The target was a nucleotidyltransferase substrate binding protein of the TIGR01987 family, from Bacteroidota. Its site was a largely helical surface, formed mainly by stretches near the two ends of the chain, and the binder was a nanobody of 116 residues. Every structure and binding effect described here was computed, not measured.

The target sequence was: MKRKEEKIDQLNEALKLGQVHCDRMNFAFGKIKHFFPLSRDKYLSVSSEDMSFFDQLIFRFSKLQDSMGHKLFPSVLEFLEEDVRGVSFIDILGKLEELNYLKDKNVWLQLRETRNIVTHEYPFVTDQVIDGLNLLFEHCQVLTDVFYHMKMKAEEKYLTL

The starting nanobody was: QLQLVESGGGLVQAGGSLRLSCTASGSTYFMGWFRQGPGKEREFVAYINSDGSFTYYADSVKGRFTISRDNAKNTLYLQMNSLKSEDTAVYYCAADRALRLLGSVWGKGTRVTVSS

In silico complex, binder last:
Amino acid sequence: MKRKEEKIDQLNEALKLGQVHCDRMNFAFGKIKHFFPLSRDKYLSVSSEDMSFFDQLIFRFSKLQDSMGHKLFPSVLEFLEEDVRGVSFIDILGKLEELNYLKDKNVWLQLRETRNIVTHEYPFVTDQVIDGLNLLFEHCQVLTDVFYHMKMKAEEKYLTL
Amino acid sequence: QLQLVESGGGLVQAGGSLRLSCTASGSTYFMGWFRQGPGKEREFVAYINSDGSFTYYADSVKGRFTISRDNAKNTLYLQMNSLKSEDTAVYYCAADRALRLLGSVWGKGTRVTVSS
């Protein structure tokens, strides 16, 4: 029996994991935001200490997105009494969009593309990496907003139970 | 047992400003404000993370409201500027515990009335 309490506990665990990644991403963001918009010259000037915050930003962006897609999105649908067994990821996104837990599934796919662009060649100094970092930096707020929108919607639903 | 006490509500003219406070009886993780207008369900207003480094706002209040916290005083604030009649509501302080992010602890609320 998958009771309502078990679904709520699973959702809370997914939210907790996402929150850890989100907090760490935004901590790193705060440390390095003054380098942006990034140029080749600025990137080459980054100290080893500050480079560790770039590493953290990219890692946590990726982990937040992965945990949301693999854990949070299915957990939200189960909390909403939707069957996720055998449902494709694209259909999960579509269901979340229909329920207004995800404002725009295409924004989510764009965030995923941003992560992929950066992670293929980072930390090498190429125009692709510099452009990708500038885009990822801009997308940190977008990803954070997607996470908090979903958290907010879940809390509002919880209040009706 | 965590307790939250809101203050600072009152009557204010449209376009005016008001600052709400919420004092927690102990340490909190996330804190936020929700509100409930006449005949409406309770809705999200703003969240702030544990060290105050990140904030998130409902679209209806972005640019007008500012959430902040003073962890030394266990106090959450909501600065409300450019108030509109639609901001009339009971405002509730909410806090998430570190082990539970869904199902917040709530205060009893403070009433804000915006006159035209």

Numbering ran sequentially along each chain, without an antibody scheme. In the starting model, the nanobody's third binding loop made backbone hydrogen bonds to target Asn12 and Glu155, while binder Phe54 and Tyr56 lay against target Tyr148. Each mutant was built on the running best, initially this design.

The first mutant carried p.Leu101Gln and p.Ser104Arg, and its binding was expected to fall far below that of the running best. Binder Leu101 had rested against target Lys16 and Gln19, and binder Ser104 had hydrogen-bonded to target Glu155 through both backbone and side chain. The mutant could not be placed reliably. Glutamine may have weakened the nonpolar packing, or arginine may have crowded the loop despite a charge that complemented the glutamate.

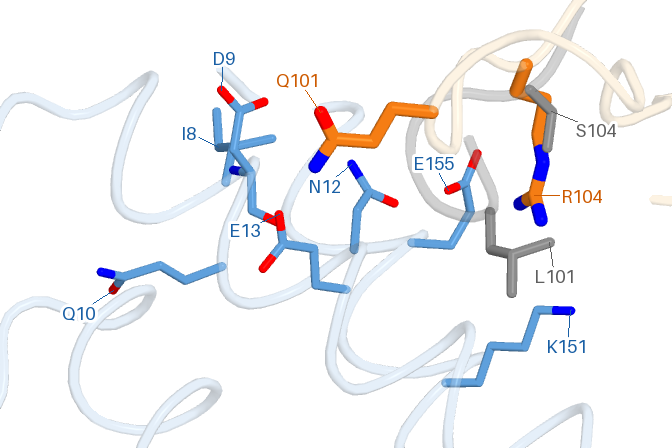
Mutations p.Leu101Gln and p.Ser104Arg are laid onto the earlier pose, with old side chains gray, new ones orange and target residues, including Asn12 and Glu155, blue. Dashes in these pictures mark polar contacts in a single prediction; only those that persist from model to model count as bonds in the text.

Upon p.Tyr56Arg and p.Ser104Asp, the complex was predicted to form much less readily. The ring of binder Tyr56 had lain against target Asp145, Tyr148 and His149, and no dependable arrangement emerged for the mutant. Arginine may have been a poor substitute for that ring, while aspartate at binder position 104 would have brought a negative charge toward target Glu155.

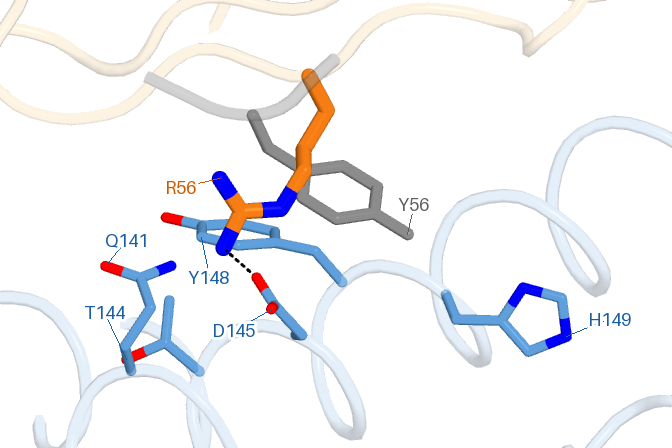
Mutation p.Tyr56Arg appears beside target Asp145, Tyr148 and His149.

The pair p.Phe54Leu and p.Gly103Phe underperformed the running best in predicted binding. Binder Phe54 had touched target Asn26, Thr144 and Tyr148, and the backbone of binder Gly103 had bonded to target Glu155. The new contacts were uncertain. Glycine permits close approaches and unusual backbone angles, so a bulky replacement could have disturbed the loop, although losing the ring at position 54 might also have mattered.

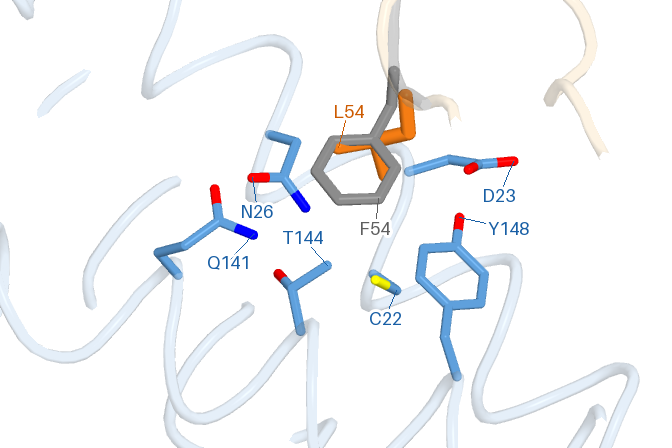
Mutation p.Phe54Leu is shown with target Asn26, Thr144 and Tyr148.

The mutant with p.Ser53Thr and p.Leu101Ile was a stronger predicted binder and became the running best. Binder position 53 had no lasting target contact before or after. Binder Ile101 kept the backbone bond to target Asn12 and the contact with Lys16, but exchanged Gln19 for Leu15 and Lys151. Its different branching may have suited that patch, though the two mutations were not separated. The gain came even as binder Lys62 approached the like charge of target Lys103.

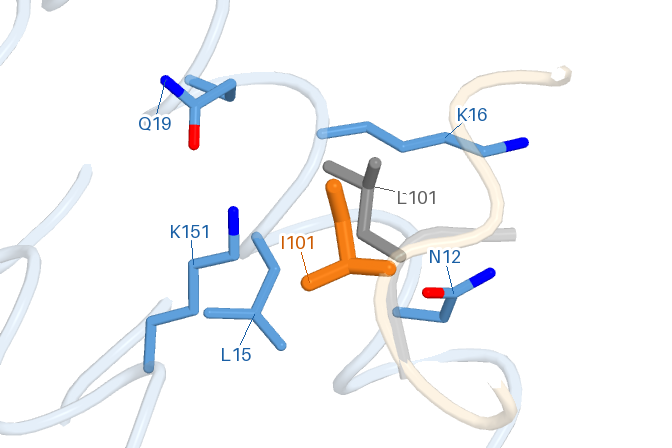
Mutation p.Leu101Ile sits among target Asn12, Leu15, Lys16, Gln19 and Lys151.

Next, p.Ile101Asp and p.Leu102Ile sharply lowered predicted binding, leaving no trustworthy model of the complex. Binder Leu102 had nestled among target Leu11, Leu15, Ala154, Glu155 and Tyr158, a mostly hydrophobic pocket that isoleucine might have fitted differently. Aspartate at binder position 101 would have put a charge against target Leu15, and the nearby lysines may not have repaid the cost of stripping away its water.

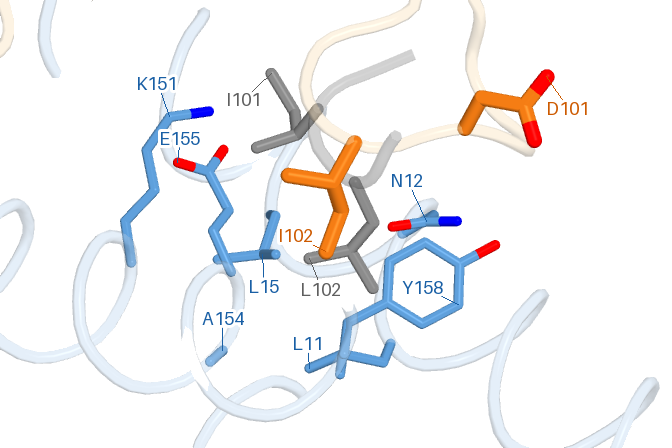
Mutations p.Ile101Asp and p.Leu102Ile appear with target Leu11, Leu15, Lys151 and Tyr158.

Once p.Leu99Asp and p.Leu102Lys were introduced, binding was expected to decrease greatly. Binder Leu99 had only grazed target Asn12 and Lys16, whereas binder Leu102 had filled the pocket. Burying a charged lysine there seemed the likelier difficulty, but without a settled pose the aspartate could not be excused.

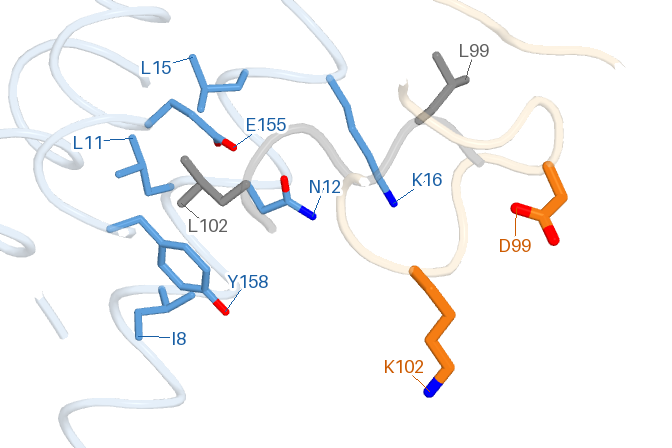
Mutations p.Leu99Asp and p.Leu102Lys are overlaid on the earlier pose near target Asn12, Leu15, Lys16 and Tyr158.

With p.Tyr56Leu and p.Gly103Gln, the modelled complex formed far less readily, and its geometry was unresolved. In the running best, binder Tyr56 both packed against and hydrogen-bonded to target His149. Leucine kept the hydrophobic character but offered neither ring nor hydroxyl. Glutamine added bulk where the binder's backbone met target Glu155, so either mutation could have contributed.

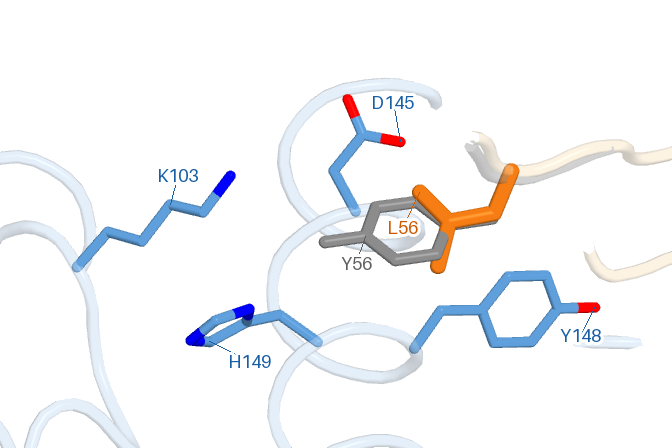
Mutation p.Tyr56Leu is laid onto the earlier pose beside target Asp145, Tyr148 and His149.

The combination of p.Tyr29Trp and p.Tyr56Lys fell far short of the running best in predicted binding. Binder Tyr29 had hydrogen-bonded to target Asp23, an interaction that the larger tryptophan might not have reproduced. Lysine at binder position 56 could in principle have paired with target Asp145, but it replaced a flat packing surface with a flexible chain. No credible placement was found to test either idea.

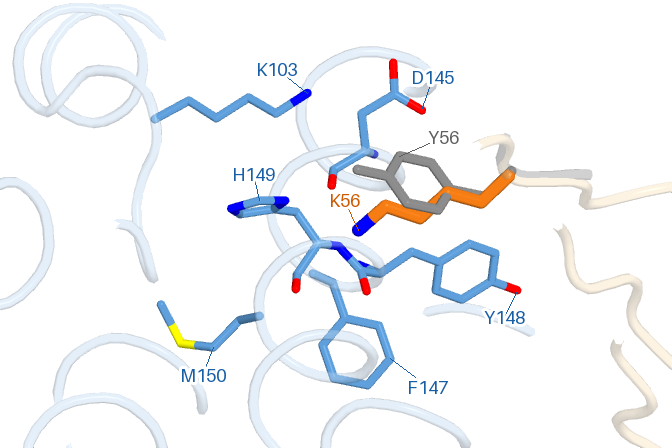
Mutation p.Tyr56Lys is overlaid on the earlier pose with target Lys103, Asp145, Tyr148 and His149.

The p.Tyr56Thr and p.Leu102Tyr mutant was predicted to be a much weaker binder, with no clear position on the target. Threonine was probably too short to span target Asp145, Tyr148 and His149. Tyrosine at binder position 102 may have posed the opposite problem, bringing a long, polar-tipped ring into a space that had held leucine.

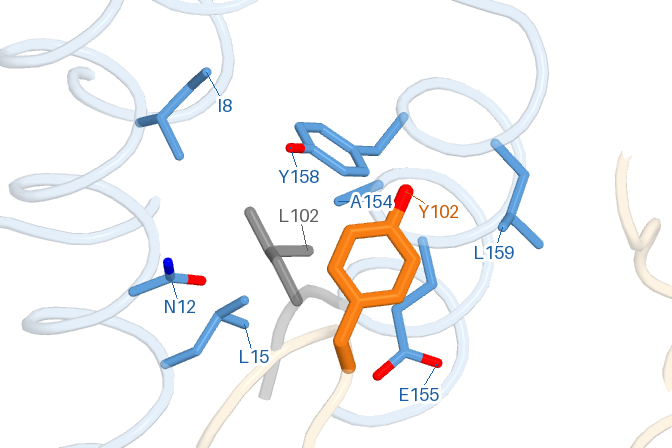
Mutation p.Leu102Tyr is shown among target Leu15, Ala154, Glu155 and Tyr158.

In the next mutant, p.Tyr56Arg and p.Ile101Arg cut computed binding steeply. Binder Ile101 had lain against target Leu15, Lys16 and Lys151, so arginine there would have faced like charges. The other mutation again removed the ring that met target Tyr148 and His149. Both explanations remained inferences, since the pose was unreliable.

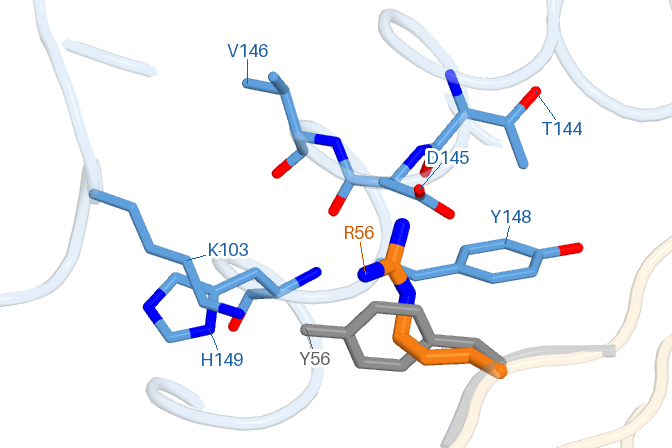
Mutation p.Tyr56Arg is laid onto the earlier pose near target Asp145, Tyr148 and His149.

When p.Tyr56Trp and p.Gly103Val were tried, binding was expected to decrease, and the new contacts could not be assigned. Tryptophan preserved an aromatic face for target Tyr148 but changed its shape and lacked the hydroxyl. Valine may have strained the backbone beside target Glu155. Because they came together, whether tryptophan alone was tolerable stayed open.

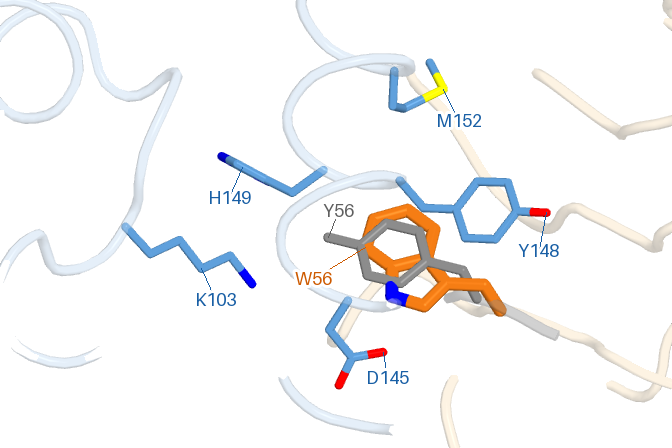
Mutation p.Tyr56Trp appears with target Asp145, Tyr148, His149 and Met152.

Upon p.Phe30Leu and p.Ala98Gly, the complex was predicted to form far more readily, and this mutant became the running best. Binder Phe30 had touched target Gln19 and Tyr148, whereas leucine met Tyr148 and Lys151. Binder Gly98 brushed target Lys16, where alanine had made no steady contact. Elsewhere, binder Phe54 gained target Cys140, and binder Lys62 no longer sat close to target Lys103. The smaller side chains may have let the nanobody settle more comfortably, but neither could be credited alone.

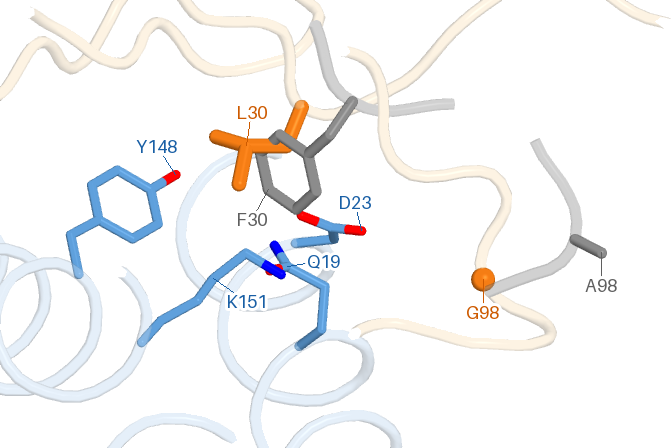
Mutations p.Phe30Leu and p.Ala98Gly are shown with target Gln19, Asp23, Tyr148 and Lys151.

The pair p.Leu30Asp and p.Ile101Leu trailed this running best in predicted binding. Binder Asp30 formed a salt bridge with target Lys151 but gave up leucine's packing against that residue and Tyr148. Binder Leu101 kept isoleucine's contacts except target Gln19, while binder Phe54 lost target Cys140, Gln141 and Thr144. The new charge pair apparently did not make up for the lost packing.

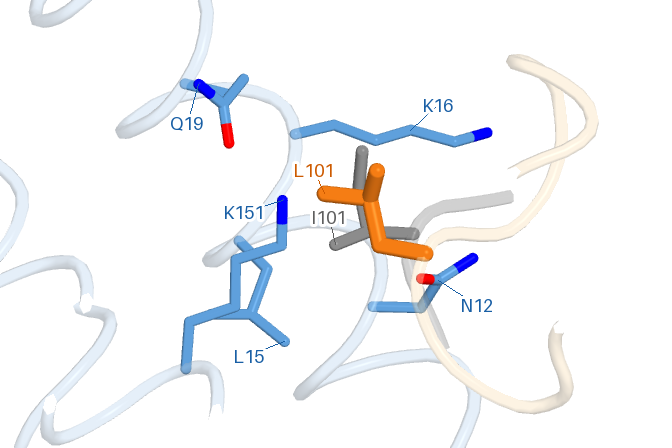
Mutation p.Ile101Leu sits beside target Asn12, Leu15, Lys16 and Lys151.

The p.Tyr56Ala and p.Leu102Ser mutant was a far weaker predicted binder and had no convincing pose. Alanine removed a ring that by then hydrogen-bonded to target Lys103 as well as His149. Serine was small and polar where leucine had met target Leu11, Leu15, Ala154 and Tyr158. Both patches were probably left underfilled.

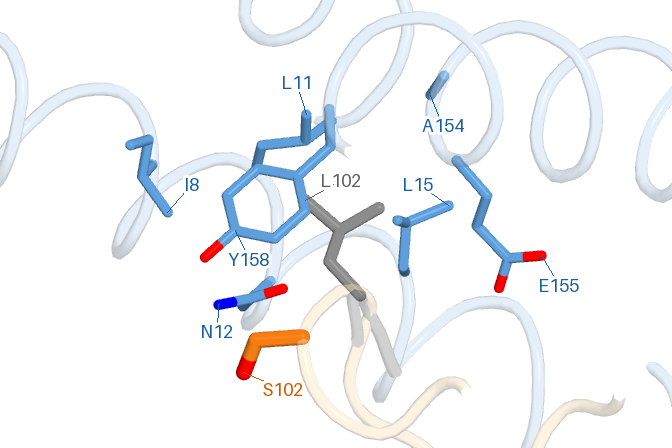
Mutation p.Leu102Ser appears among target Leu11, Leu15, Ala154 and Tyr158.

Then p.Asn49Leu and p.Gly98Arg greatly lowered modelled binding. Binder position 49 traded glancing contacts with target Asn26 and Tyr148 for packing against Asp23, and binder Arg98 found no steady partner. Binder Phe54 gained target Tyr148, but binder Leu30 lost target Tyr148 and Lys151, and binder Phe44 lost its packing with target Glu156. A nonpolar group against an acid, or extra bulk in the loop, may have shifted the interface.

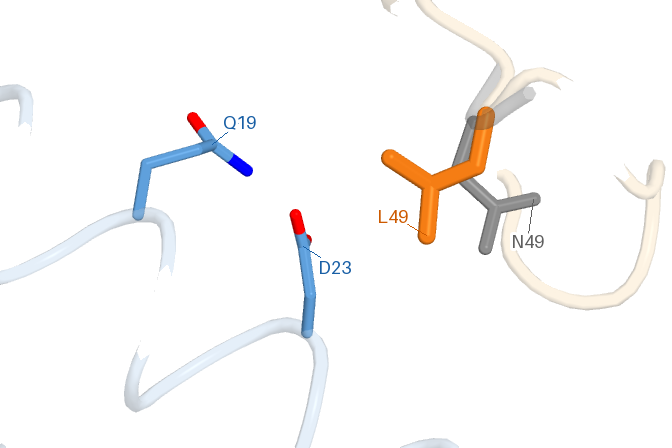
Mutation p.Asn49Leu is shown near target Gln19 and Asp23, with the old binder laid onto the new pose.

With p.Tyr56Asp and p.Gly98Asp in place, binding was expected to drop far below the running best. Aspartate at binder position 56 removed the aromatic packing and would have faced the like charge of target Asp145. At binder position 98, it may have restricted the loop despite the nearby target Lys16. The model was too uncertain to distinguish these effects.

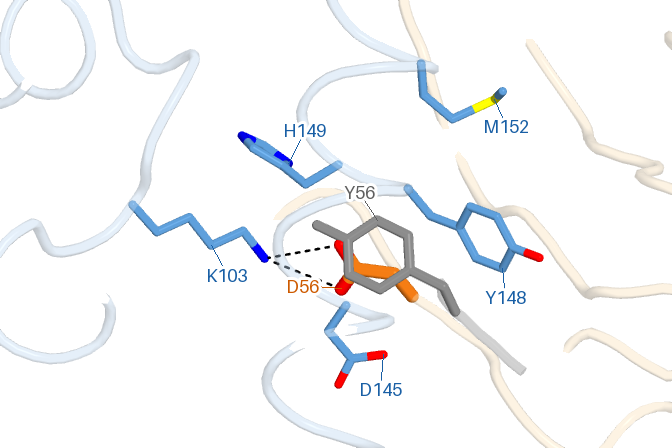
Mutation p.Tyr56Asp appears beside target Lys103, Asp145, Tyr148 and His149.

After p.Leu30Ser and p.Arg100Asn, the computed complex formed much less readily. Binder Asn100 packed against and hydrogen-bonded to target Asn12, where arginine had only skimmed the surface, and binder Tyr47 gained a hydrogen bond to target Lys151. However, binder Ser30 lost target Tyr148 and scarcely reached Lys151, while binder Phe54 lost target Phe29, Cys140 and Gln141. Again, added polar contacts seemed not to replace hydrophobic packing.

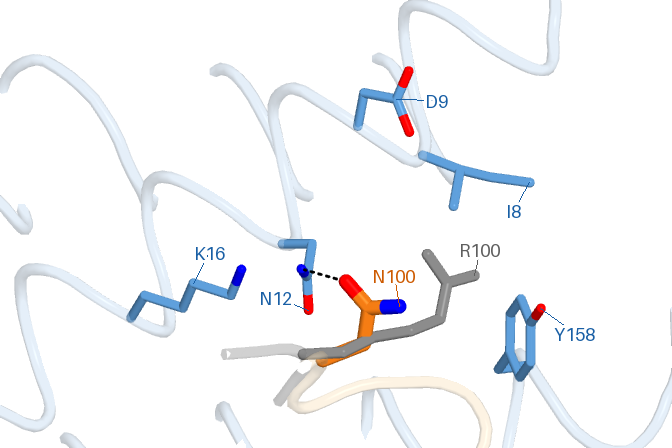
Mutation p.Arg100Asn is shown with target Ile8, Asp9, Asn12 and Tyr158.

The p.Arg97Glu and p.Ile101Leu mutant was a stronger predicted binder and became the running best. Binder position 97 had no stable target contact in either form. Binder Leu101 retained target Asn12, Leu15, Lys16 and Gln19 but released Lys151. Binder Leu99 gained a backbone bond to target Asn12, and binder Phe54 lost target Cys140. These contacts did not clearly explain the gain, though the charge reversal might have altered the loop or suited the site's lysines. Leucine and isoleucine at position 101 had each appeared in an improved mutant, so neither was established as superior.

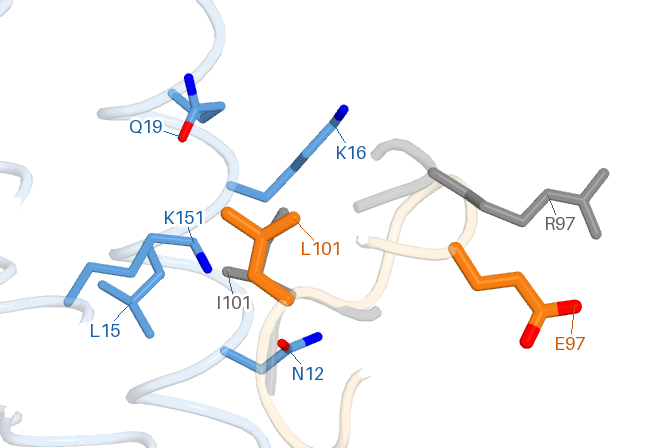
Mutations p.Arg97Glu and p.Ile101Leu appear with target Asn12, Leu15, Lys16 and Gln19.

That mutant was the best overall, with predicted binding far better than at the start. It carried p.Phe30Leu, p.Ser53Thr, p.Arg97Glu and p.Ala98Gly, with position 101 back at its original leucine.

Its sequence was: QLQLVESGGGLVQAGGSLRLSCTASGSTYLMGWFRQGPGKEREFVAYINSDGTFTYYADSVKGRFTISRDNAKNTLYLQMNSLKSEDTAVYYCAADEGLRLLGSVWGKGTRVTVSS

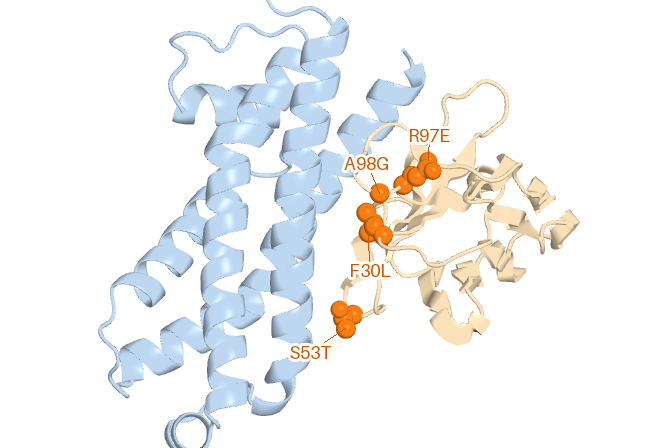
The whole final complex is shown with the target pale blue, the binder pale orange and the side chains that differ from the start as orange spheres.

What the predictions favored was well-fitted nonpolar packing, supported by backbone hydrogen bonds from the third loop to target Asn12 and Glu155. On the binder, that meant leucine at 102 for the hydrophobic pocket, leucine or isoleucine at 101, and leucine at 30 against target Tyr148 and Lys151. It also meant keeping the binder's aromatic Phe54 and Tyr56, small residues at 98, 103 and 104, and perhaps glutamate at 97. Salt bridges from binder Asp59, Asp96 and Arg100 to target Lys103, Lys151 and Asp9, respectively, accompanied that packing, as did contacts from binder Phe34, Phe44, Tyr47 and Trp106 near the target's C-terminal end.

The predictions disfavored mutants with polar or charged side chains at binder positions 30, 101 and 102, added bulk at 98, 103 or 104, or any of the tested replacements for Tyr56. Since mutations always came in pairs, each preference remained an inference, but a nearby opposite charge was repeatedly a poor reason to give up a side chain that already packed well.